# Fitting a helical minibinder to an ArsR family regulator

The binder covers a mostly helical surface of its target, a DNA-binding transcriptional ArsR family regulator from Thermomonosporaceae. Leucines and valines make much of this surface nonpolar, with glutamates and glutamines set among them.

Target sequence: MPDQATGGPREAAQLGCGAAVEPPSEKLREFLKGLASEQRQQMLELFAGGVELTVGTVAERLGIGQSNASQQLALLRRGGLLTSRKDGKQVRYRVDTLAVERSLTELQNYLRTCCPPSDTGDG

The 81-residue minibinder meets this surface with its second and third helices.

Starting sequence: SKKKLKKYLKELKKLKKKIDKVDEKGLVKIINKIAQLMIEFLEDIREDEEEGGNDELTQKVFVEFIRAITKALRKFLRFLR

A model of the two together, with the target as the first chain:
């Protein structure tokens, strides 16, 4: 049997875990980018409880311009944190719980590759 | 269900305190744990859609998950640089 993938790391420093890993998928990268902003964190908090909000309501509650709110909501949708639907002329956003679950699972799988949960108990 | 929601808050509070005190391997473990708990929570609230849409405790748990995972991931991304 050929040796398992135990070769030396190629880009371990890129991930900070010391192991060679594949880059994260585009979906996982967009999920991480969506969460990498305090403004988007505050925006996500507005959707607690499964509510649907329009761009205008988000802008009003955060005290930001509608253009800015629209751009940030689009980033959250691209990251799989929110989904949207048309309601007449308005677009309503809500948490996409299934997409978030899939992204969290993908994150866990990625971290297992980057920083495998090797046995550390007997040390 | 309210007992389970309060348990999520208690565990998240402990995990958030550890984020600033751990190295990279500890942070990965914390991120994995937060992610696992969040998956469980999201499944729980999906199955309880008829519980009442504006439960304040459920909303608080959601907010705390967002805060915890975002804090952990922002710190993790700094290690990548």
């Amino acid at each position: 049997m050929p040796d398992q993938a135990t070769g030396g790391p190629r880009e371990a420093a890129q991930l900070g875990c010391g192991a060679a890993v594949e880059p994260p998928s585009e979906k996982l990268r967009e999920f991480l980018k969506g969460l990498a902003s305090e403004q988007r964190q505050q925006m996500l908090e507005l959707f607690a409880g499964g509510v649907e909000l329009t761009v205008g309501t988000v802008a009003e509650r955060l005290g930001i311009g509608q253009s800015n709110a629209s751009q940030q909501l689009a980033l959250l949708r691209r990251g799989g944190l929110l989904t949207s639907r048309k309601d007449g002329k308005q677009v309503r956003y809500r948490v996409d719980t299934l997409a978030v679950e899939r992204s969290l699972t993908e994150l866990q799988n990625y971290l297992r590759t980057c920083c495998p949960p090797s046995d550390t108990g007997d040390g | 269900s309210k007992k389970k929601l309060k348990k999520y808050l208690k565990e998240l509070k402990k995990l958030k305190k550890k984020i600033d005190k751990v190295d990279e391997k500890g942070l990965v473990k914390i991120i994995n744990k937060i992610a696992q708990l969040m998956i469980e929570f999201l499944e729980d609230i999906r199955e309880d859609e008829e519980e009442g849409g504006n439960d304040e405790l459920t909303q608080k748990v959601f907010v705390e998950f967002i805060r915890a995972i975002t804090k952990a991931l922002r710190k993790f991304l700094r290690f990548l640089r």

All structures and outcomes here come from computational prediction, and real binding may differ. Each candidate is made from, and compared with, the incumbent, the best design so far. Residues belong to the binder unless marked as the target's.

## The faces of helices 2 and 3

What does Lys29→Thr + Ile31→Leu + Ile66→Arg do to the starting design? Predicted affinity falls sharply. Originally, Ile31 rests on target Leu107 and Leu111, Ile66 rests on target Gln41 and Leu44, and Lys29 has no regular partner. The candidate cannot be placed reliably. Burying a charge at position 66 is a plausible cause, though no substitution is tested alone.

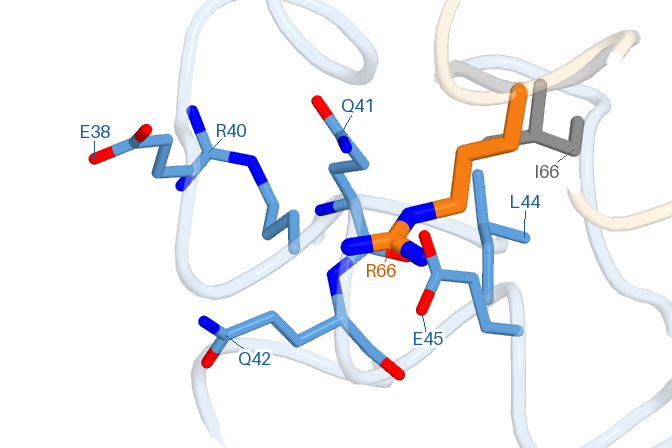
Ile66→Arg laid onto the earlier pose near target Gln41, Leu44 and Glu45, with the old side chain gray, the new one orange and target residues blue. The close-ups each come from a single predicted structure, whose polar contacts are dashed; the text follows the consensus of the predictions, so the two can differ.

How does Glu24→Leu + Phe62→Gly + Thr70→Ser fare? It is a poorer predicted binder. In the incumbent, Glu24 touches target Gly16, Phe62 covers target Ala48 and Val95, and Thr70 meets target Gln41. The candidate's binding geometry is uncertain, so contacts cannot identify the cause.

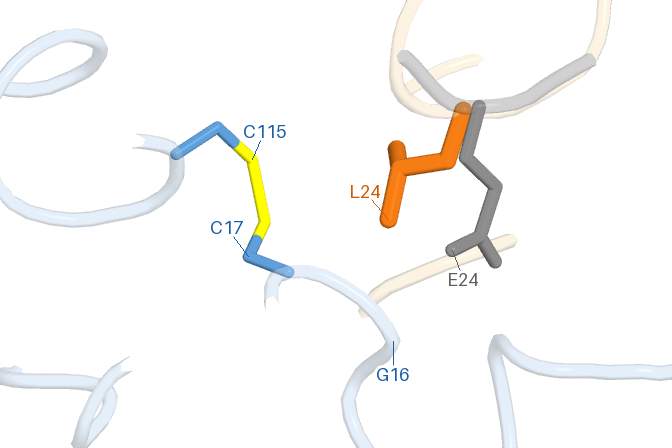
Glu24→Leu beside target Gly16, Cys17 and Cys115.

Is Leu42→Phe + Arg74→Lys expected to help or hurt? It is expected to hurt. Phenylalanine keeps leucine's contacts with target Val100 and Glu101 and adds target Thr97. Lysine lies against target Ala36, giving up arginine's salt bridge to target Glu38. That loss may matter: equal charge does not guarantee equal reach or hydrogen bonding.

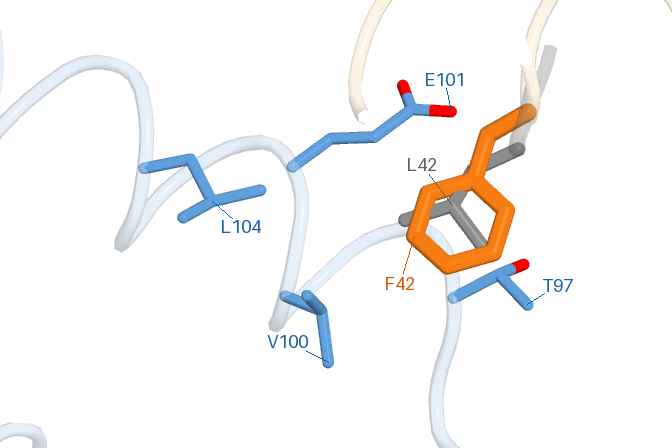
Leu42→Phe among target Thr97, Val100, Glu101 and Leu104.

What follows from Leu42→Arg + Glu43→Pro + Arg74→Asp? The modelled interaction gets much weaker, and no dependable pose emerges. Each substitution is a suspect. Arginine brings charge to the packing against target Val100, proline removes a backbone hydrogen bond in helix 2, and aspartate puts an acid where Arg74 pairs with target Glu38.

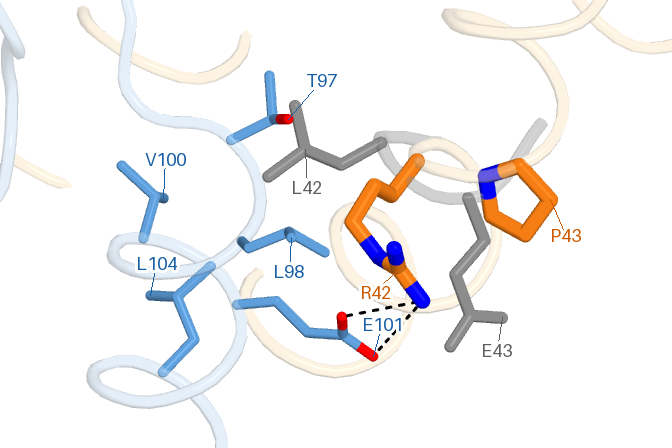
Leu42→Arg + Glu43→Pro near target Thr97, Val100 and Glu101.

Where does Asn32→Val + Arg67→Ile + Phe76→Tyr take predicted affinity? Steeply down, with the binder's placement unresolved. In the incumbent, Asn32 has a backbone hydrogen bond with target Gln108, Arg67 forms a salt bridge with target Glu45, and Phe76 leans on target Leu111. Isoleucine cannot keep that bridge, which may be part of the cost.

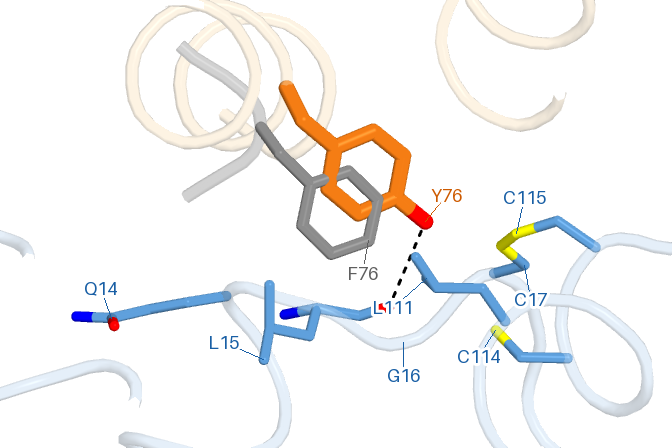
Phe76→Tyr near target Leu15, Leu111 and Cys114.

## Around target Glu101 and Gln108

How does Val28→Lys + Glu43→Arg compare? Predicted affinity rises sharply, and this candidate becomes the incumbent. Glu43 holds a negative charge close to target Glu101, whereas the new arginine only grazes that residue. Position 28 keeps its contact with target Cys115 but loses target Leu111 in this model, and Gln36 gains a hydrogen bond to target Gln108. Relief of charge repulsion is a likely explanation, although Lys28 may contribute.

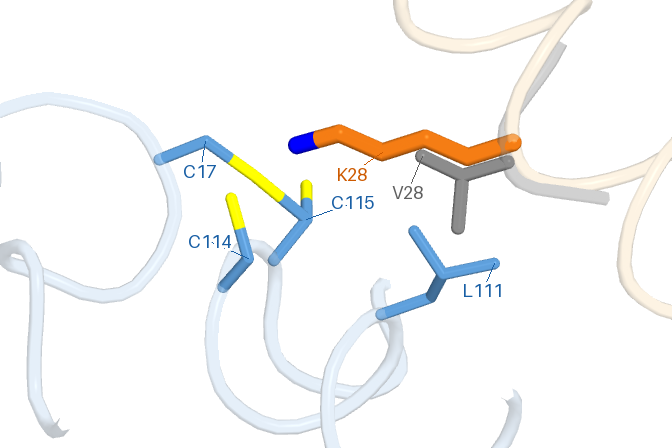
Val28→Lys beside target Leu111, Cys114 and Cys115.

What happens with Gln36→Lys + Arg46→His + Phe76→Lys? The result is a far poorer predicted binder with no trustworthy pose. The incumbent's Gln36 bonds to target Gln108, while Arg46 lies on target Leu98 and pairs with target Glu101. Histidine, shorter and mostly neutral, probably cannot replace that pairing, and Lys76 would bring charge against target Leu111.

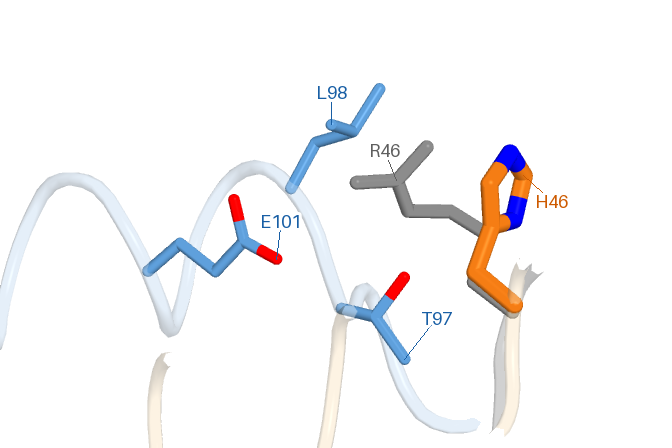
Arg46→His laid onto the earlier pose, with target Thr97, Leu98 and Glu101.

Does Ala35→His + Asn54→Glu + Ile66→Asn strengthen or weaken the modelled interaction? It gets far weaker, and the pose becomes uncertain. Ala35 sits against target Leu104 and Gln108, where a ring may not fit. Asparagine would make Ile66's contact with target Leu44 polar. Loop residue Asn54 only brushes target Gly49, making it a less likely cause.

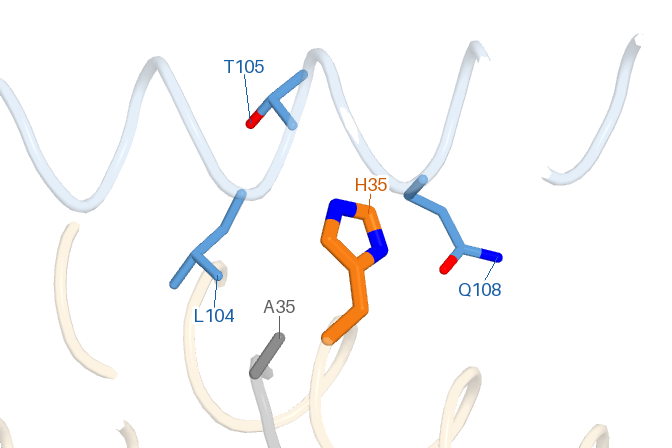
Ala35→His facing target Leu104, Thr105 and Gln108.

What is the effect of Leu42→Met + Gln59→Lys + Thr70→Ser? This is a better predicted binder, and all three substitutions carry forward. Met42 keeps target Thr97 and Val100 but leaves target Glu101, and Lys59 lies on target Ala48 and Gly49 as glutamine does. Ser70 retains the packing on target Gln41 and adds hydrogen bonds to it and to the backbone of target Leu35. Ile69 and Leu73 now also reach that leucine, though Leu73 loses target Leu107. The smaller serine may let helix 3 settle closer, but its share is not isolated.

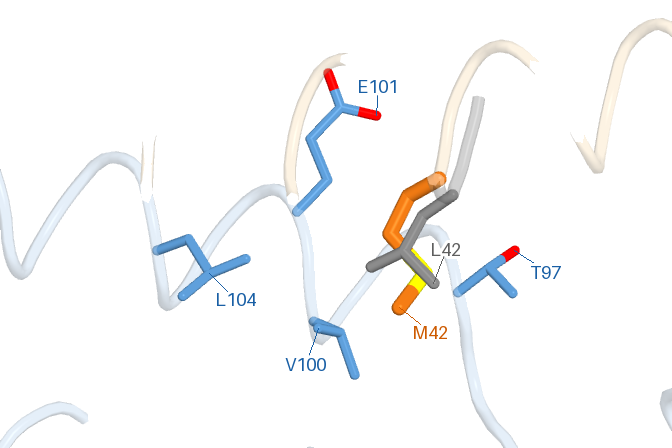
Leu42→Met among target Thr97, Val100, Glu101 and Leu104.

What does Ile45→Leu + Arg46→Asp do to this incumbent? It is expected to hurt badly. Neither residue at position 45 holds a target contact. Arg46, however, hydrogen-bonds to the side chain and backbone of target Thr97, lies on target Leu98 and bridges to target Glu101. Aspartate merely skims target Leu98, and Arg74 also loses target Glu38. Trading Arg46's network for an acid near an acid is the probable cause.

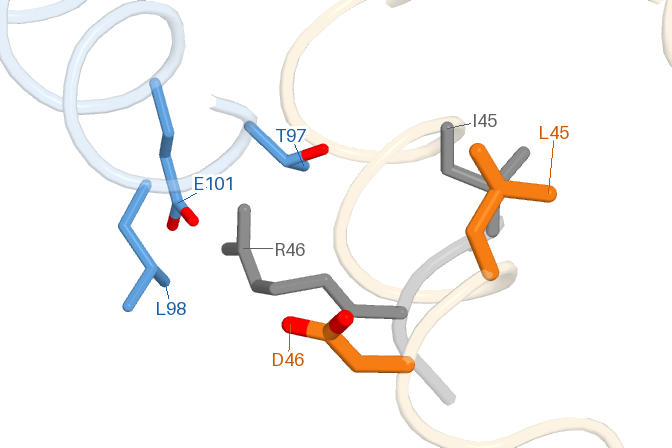
Arg46→Asp + Ile45→Leu near target Thr97, Leu98 and Glu101.

## Along helix 3

How does predicted affinity respond to Phe62→Gly + Leu73→Val + Leu80→Met? It hardly moves. Glycine loses target Val95 and scarcely reaches target Ala48, Val73 keeps target Leu32 and Leu35, and Met80 drops a faint contact with target Tyr110. Elsewhere, Asn32 trades a hydrogen bond to target Gln108 for packing on target Leu111, while Lys28 and Ile66 lose some packing. The contacts do not explain why these losses cost so little.

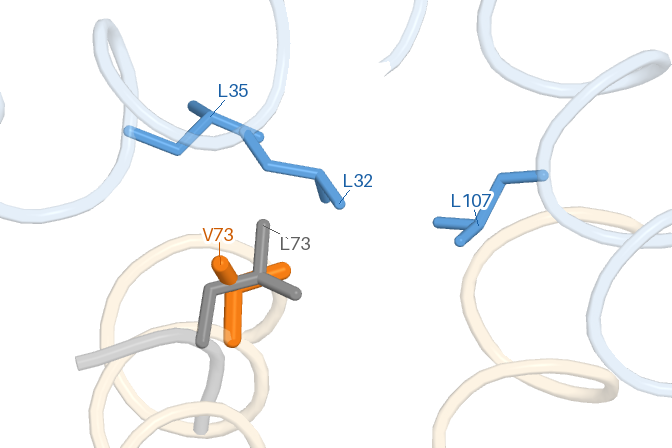
Leu73→Val beside target Leu32, Leu35 and Leu107.

What comes of Lys3→Arg + Phe79→Tyr + Leu80→Met? The modelled interaction is about as strong as before, so the incumbent stays. Positions 3, in helix 1, and 79 have no lasting target contact in either design. Met80 rests on target Pro24 instead of brushing target Tyr110, apparently an unimportant exchange at the rim.

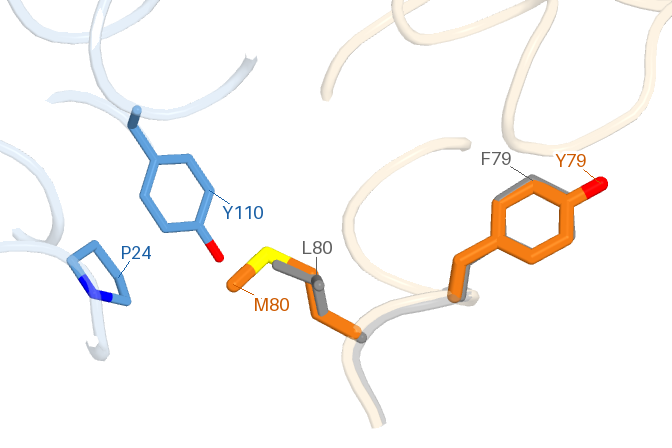
Leu80→Met + Phe79→Tyr with target Pro24 and Tyr110.

Is Gln36→Arg + Phe62→Tyr + Arg74→Glu a better or poorer predicted binder? A much poorer one. Position 36 still just reaches target Gln108, and Tyr62 adds target Phe47 and a hydrogen bond to the backbone of target Leu44. But Glu74 loses arginine's packing on target Ala36, Ser37 and Glu38 and its hydrogen bond to target Gln41. The binder shifts, costing Lys28, Ile66 and Ile69 contacts. Repulsion from target Glu38 may be responsible, as may the need to accommodate tyrosine's hydroxyl.

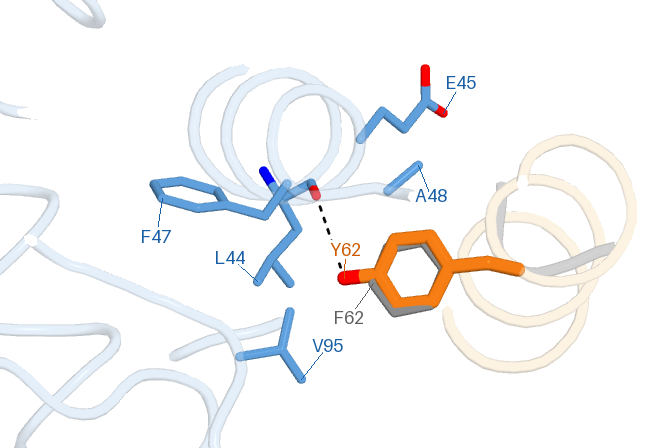
Phe62→Tyr among target Leu44, Phe47, Ala48 and Val95.

How about Ile69→Leu + Leu80→Met? Predicted affinity is essentially unchanged. Leu69 meets target Leu35 just as isoleucine does, suggesting that either nonpolar shape serves. Met80, like leucine, only grazes target Tyr110.

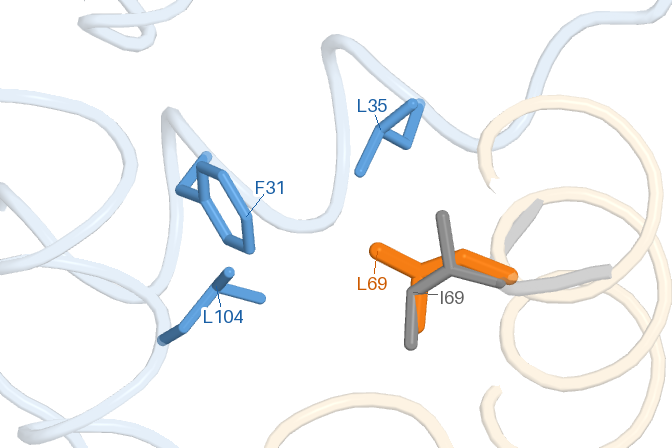
Ile69→Leu near target Phe31, Leu35 and Leu104.

## The leucine patch and its rim

What does Ala35→Phe + Leu73→His + Phe76→Asn bring? A large fall in predicted affinity, with no reliable placement. Phenylalanine probably crowds target Leu104 and Gln108, as histidine may at the same position. The other substitutions put polar groups where the incumbent covers target Leu32, Leu35 and Leu111, so the cause may be shared.

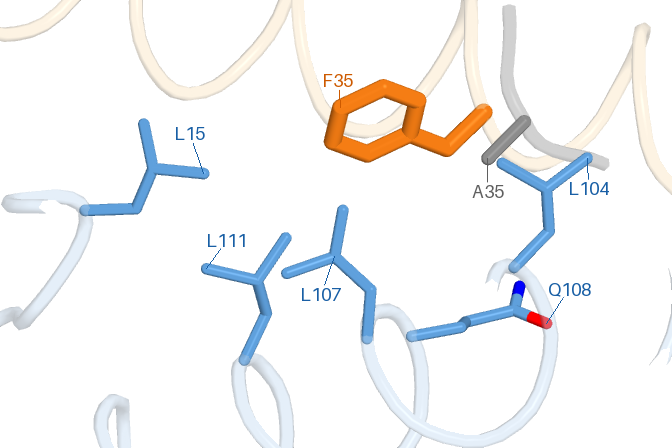
Ala35→Phe among target Leu104, Leu107, Gln108 and Leu111.

How does Lys6→Glu + Leu80→Met turn out? It is expected neither to help nor to hurt. Position 6 stays off the target in helix 1, which probably makes its charge reversal harmless. Met80 keeps a light touch on target Tyr110 and also skims target Pro24.

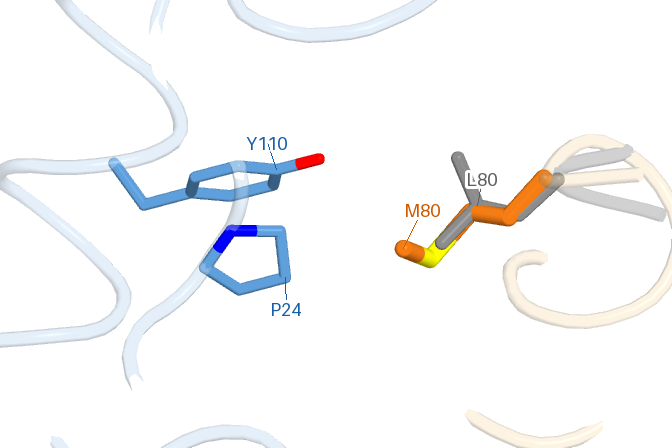
Leu80→Met beside target Pro24 and Tyr110.

Where does Lys25→Glu + Met42→Phe + Leu73→Val leave the modelled interaction? At roughly the same strength. Position 25 has no steady partner, and Val73 preserves the contacts with target Leu32 and Leu35. Phe42 keeps target Val100 but loses target Thr97, while Arg43 stops packing against target Glu101. Phenylalanine's tolerance here points toward Arg74→Lys as the trouble in their earlier pairing, although the backgrounds differ.

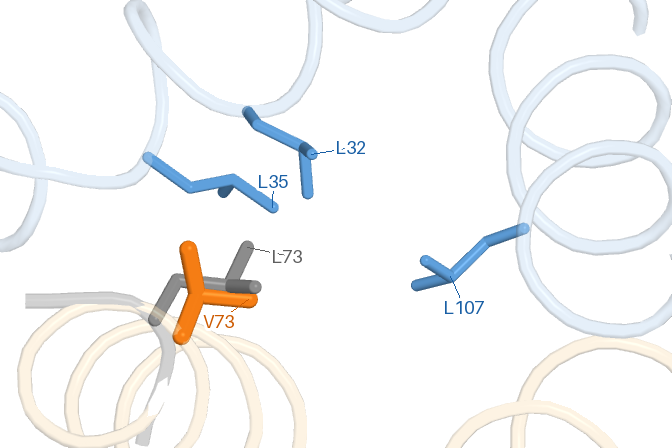
Leu73→Val with target Leu32, Leu35 and Leu107.

What results from Gln36→Thr + Phe76→Pro? A comparable predicted binder, which does not displace the incumbent. Thr36 turns a marginal contact with target Gln108 into a hydrogen bond, while Pro76 gives up target Leu111. Gain and loss may cancel, or a proline this near the helix end may disturb little.

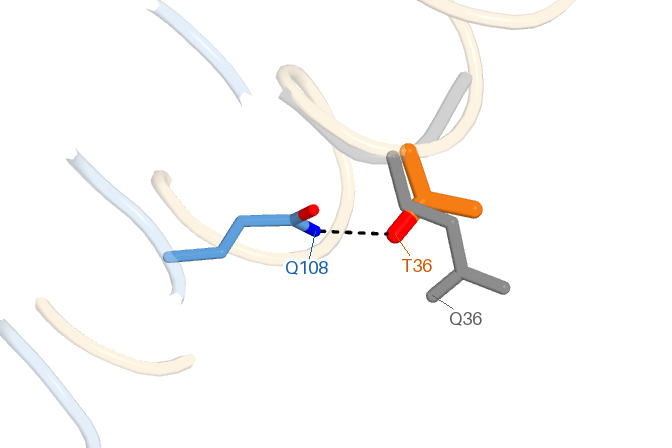
Gln36→Thr beside target Gln108.

## The whole interface

The best design carries Val28→Lys + Leu42→Met + Glu43→Arg + Gln59→Lys + Thr70→Ser. It is a far better predicted binder than the start, with a confidently modelled interface.

Final sequence: SKKKLKKYLKELKKLKKKIDKVDEKGLKKIINKIAQLMIEFMRDIREDEEEGGNDELTKKVFVEFIRAISKALRKFLRFLR

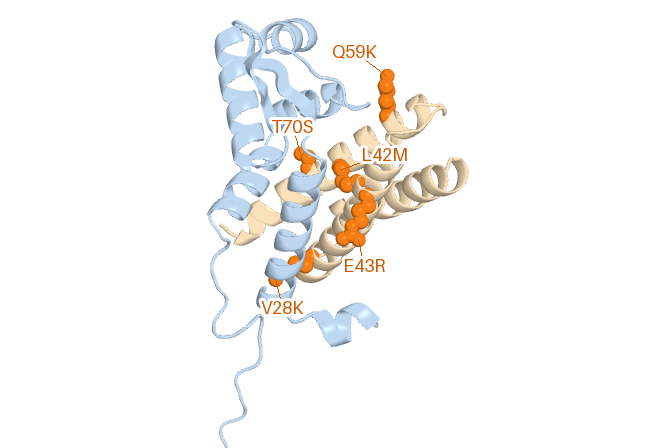
The final complex, with the target pale blue, the binder pale orange and side chains that differ from the start as orange spheres.

The predictions favor arginines facing the target's acids: Arg43 and Arg46 at target Glu101, Arg67 at target Glu45, and Arg74 near target Glu38. Between them, they favor nonpolar side chains at 31, 38, 39, 42, 66, 69 and 73 against the target's leucines and valine, with a small alanine at 35 and a hydrogen-bonding serine at 70. Positions 42, 69, 73 and 80 accept some nonpolar alternatives, and the rings at 62 and 76 can each be lost in some combinations.

The clearest things to avoid are acids at 43, 46 and 74, bulk at 35, and polar or charged groups at 66. Because substitutions arrive together, each of these preferences remains an inference.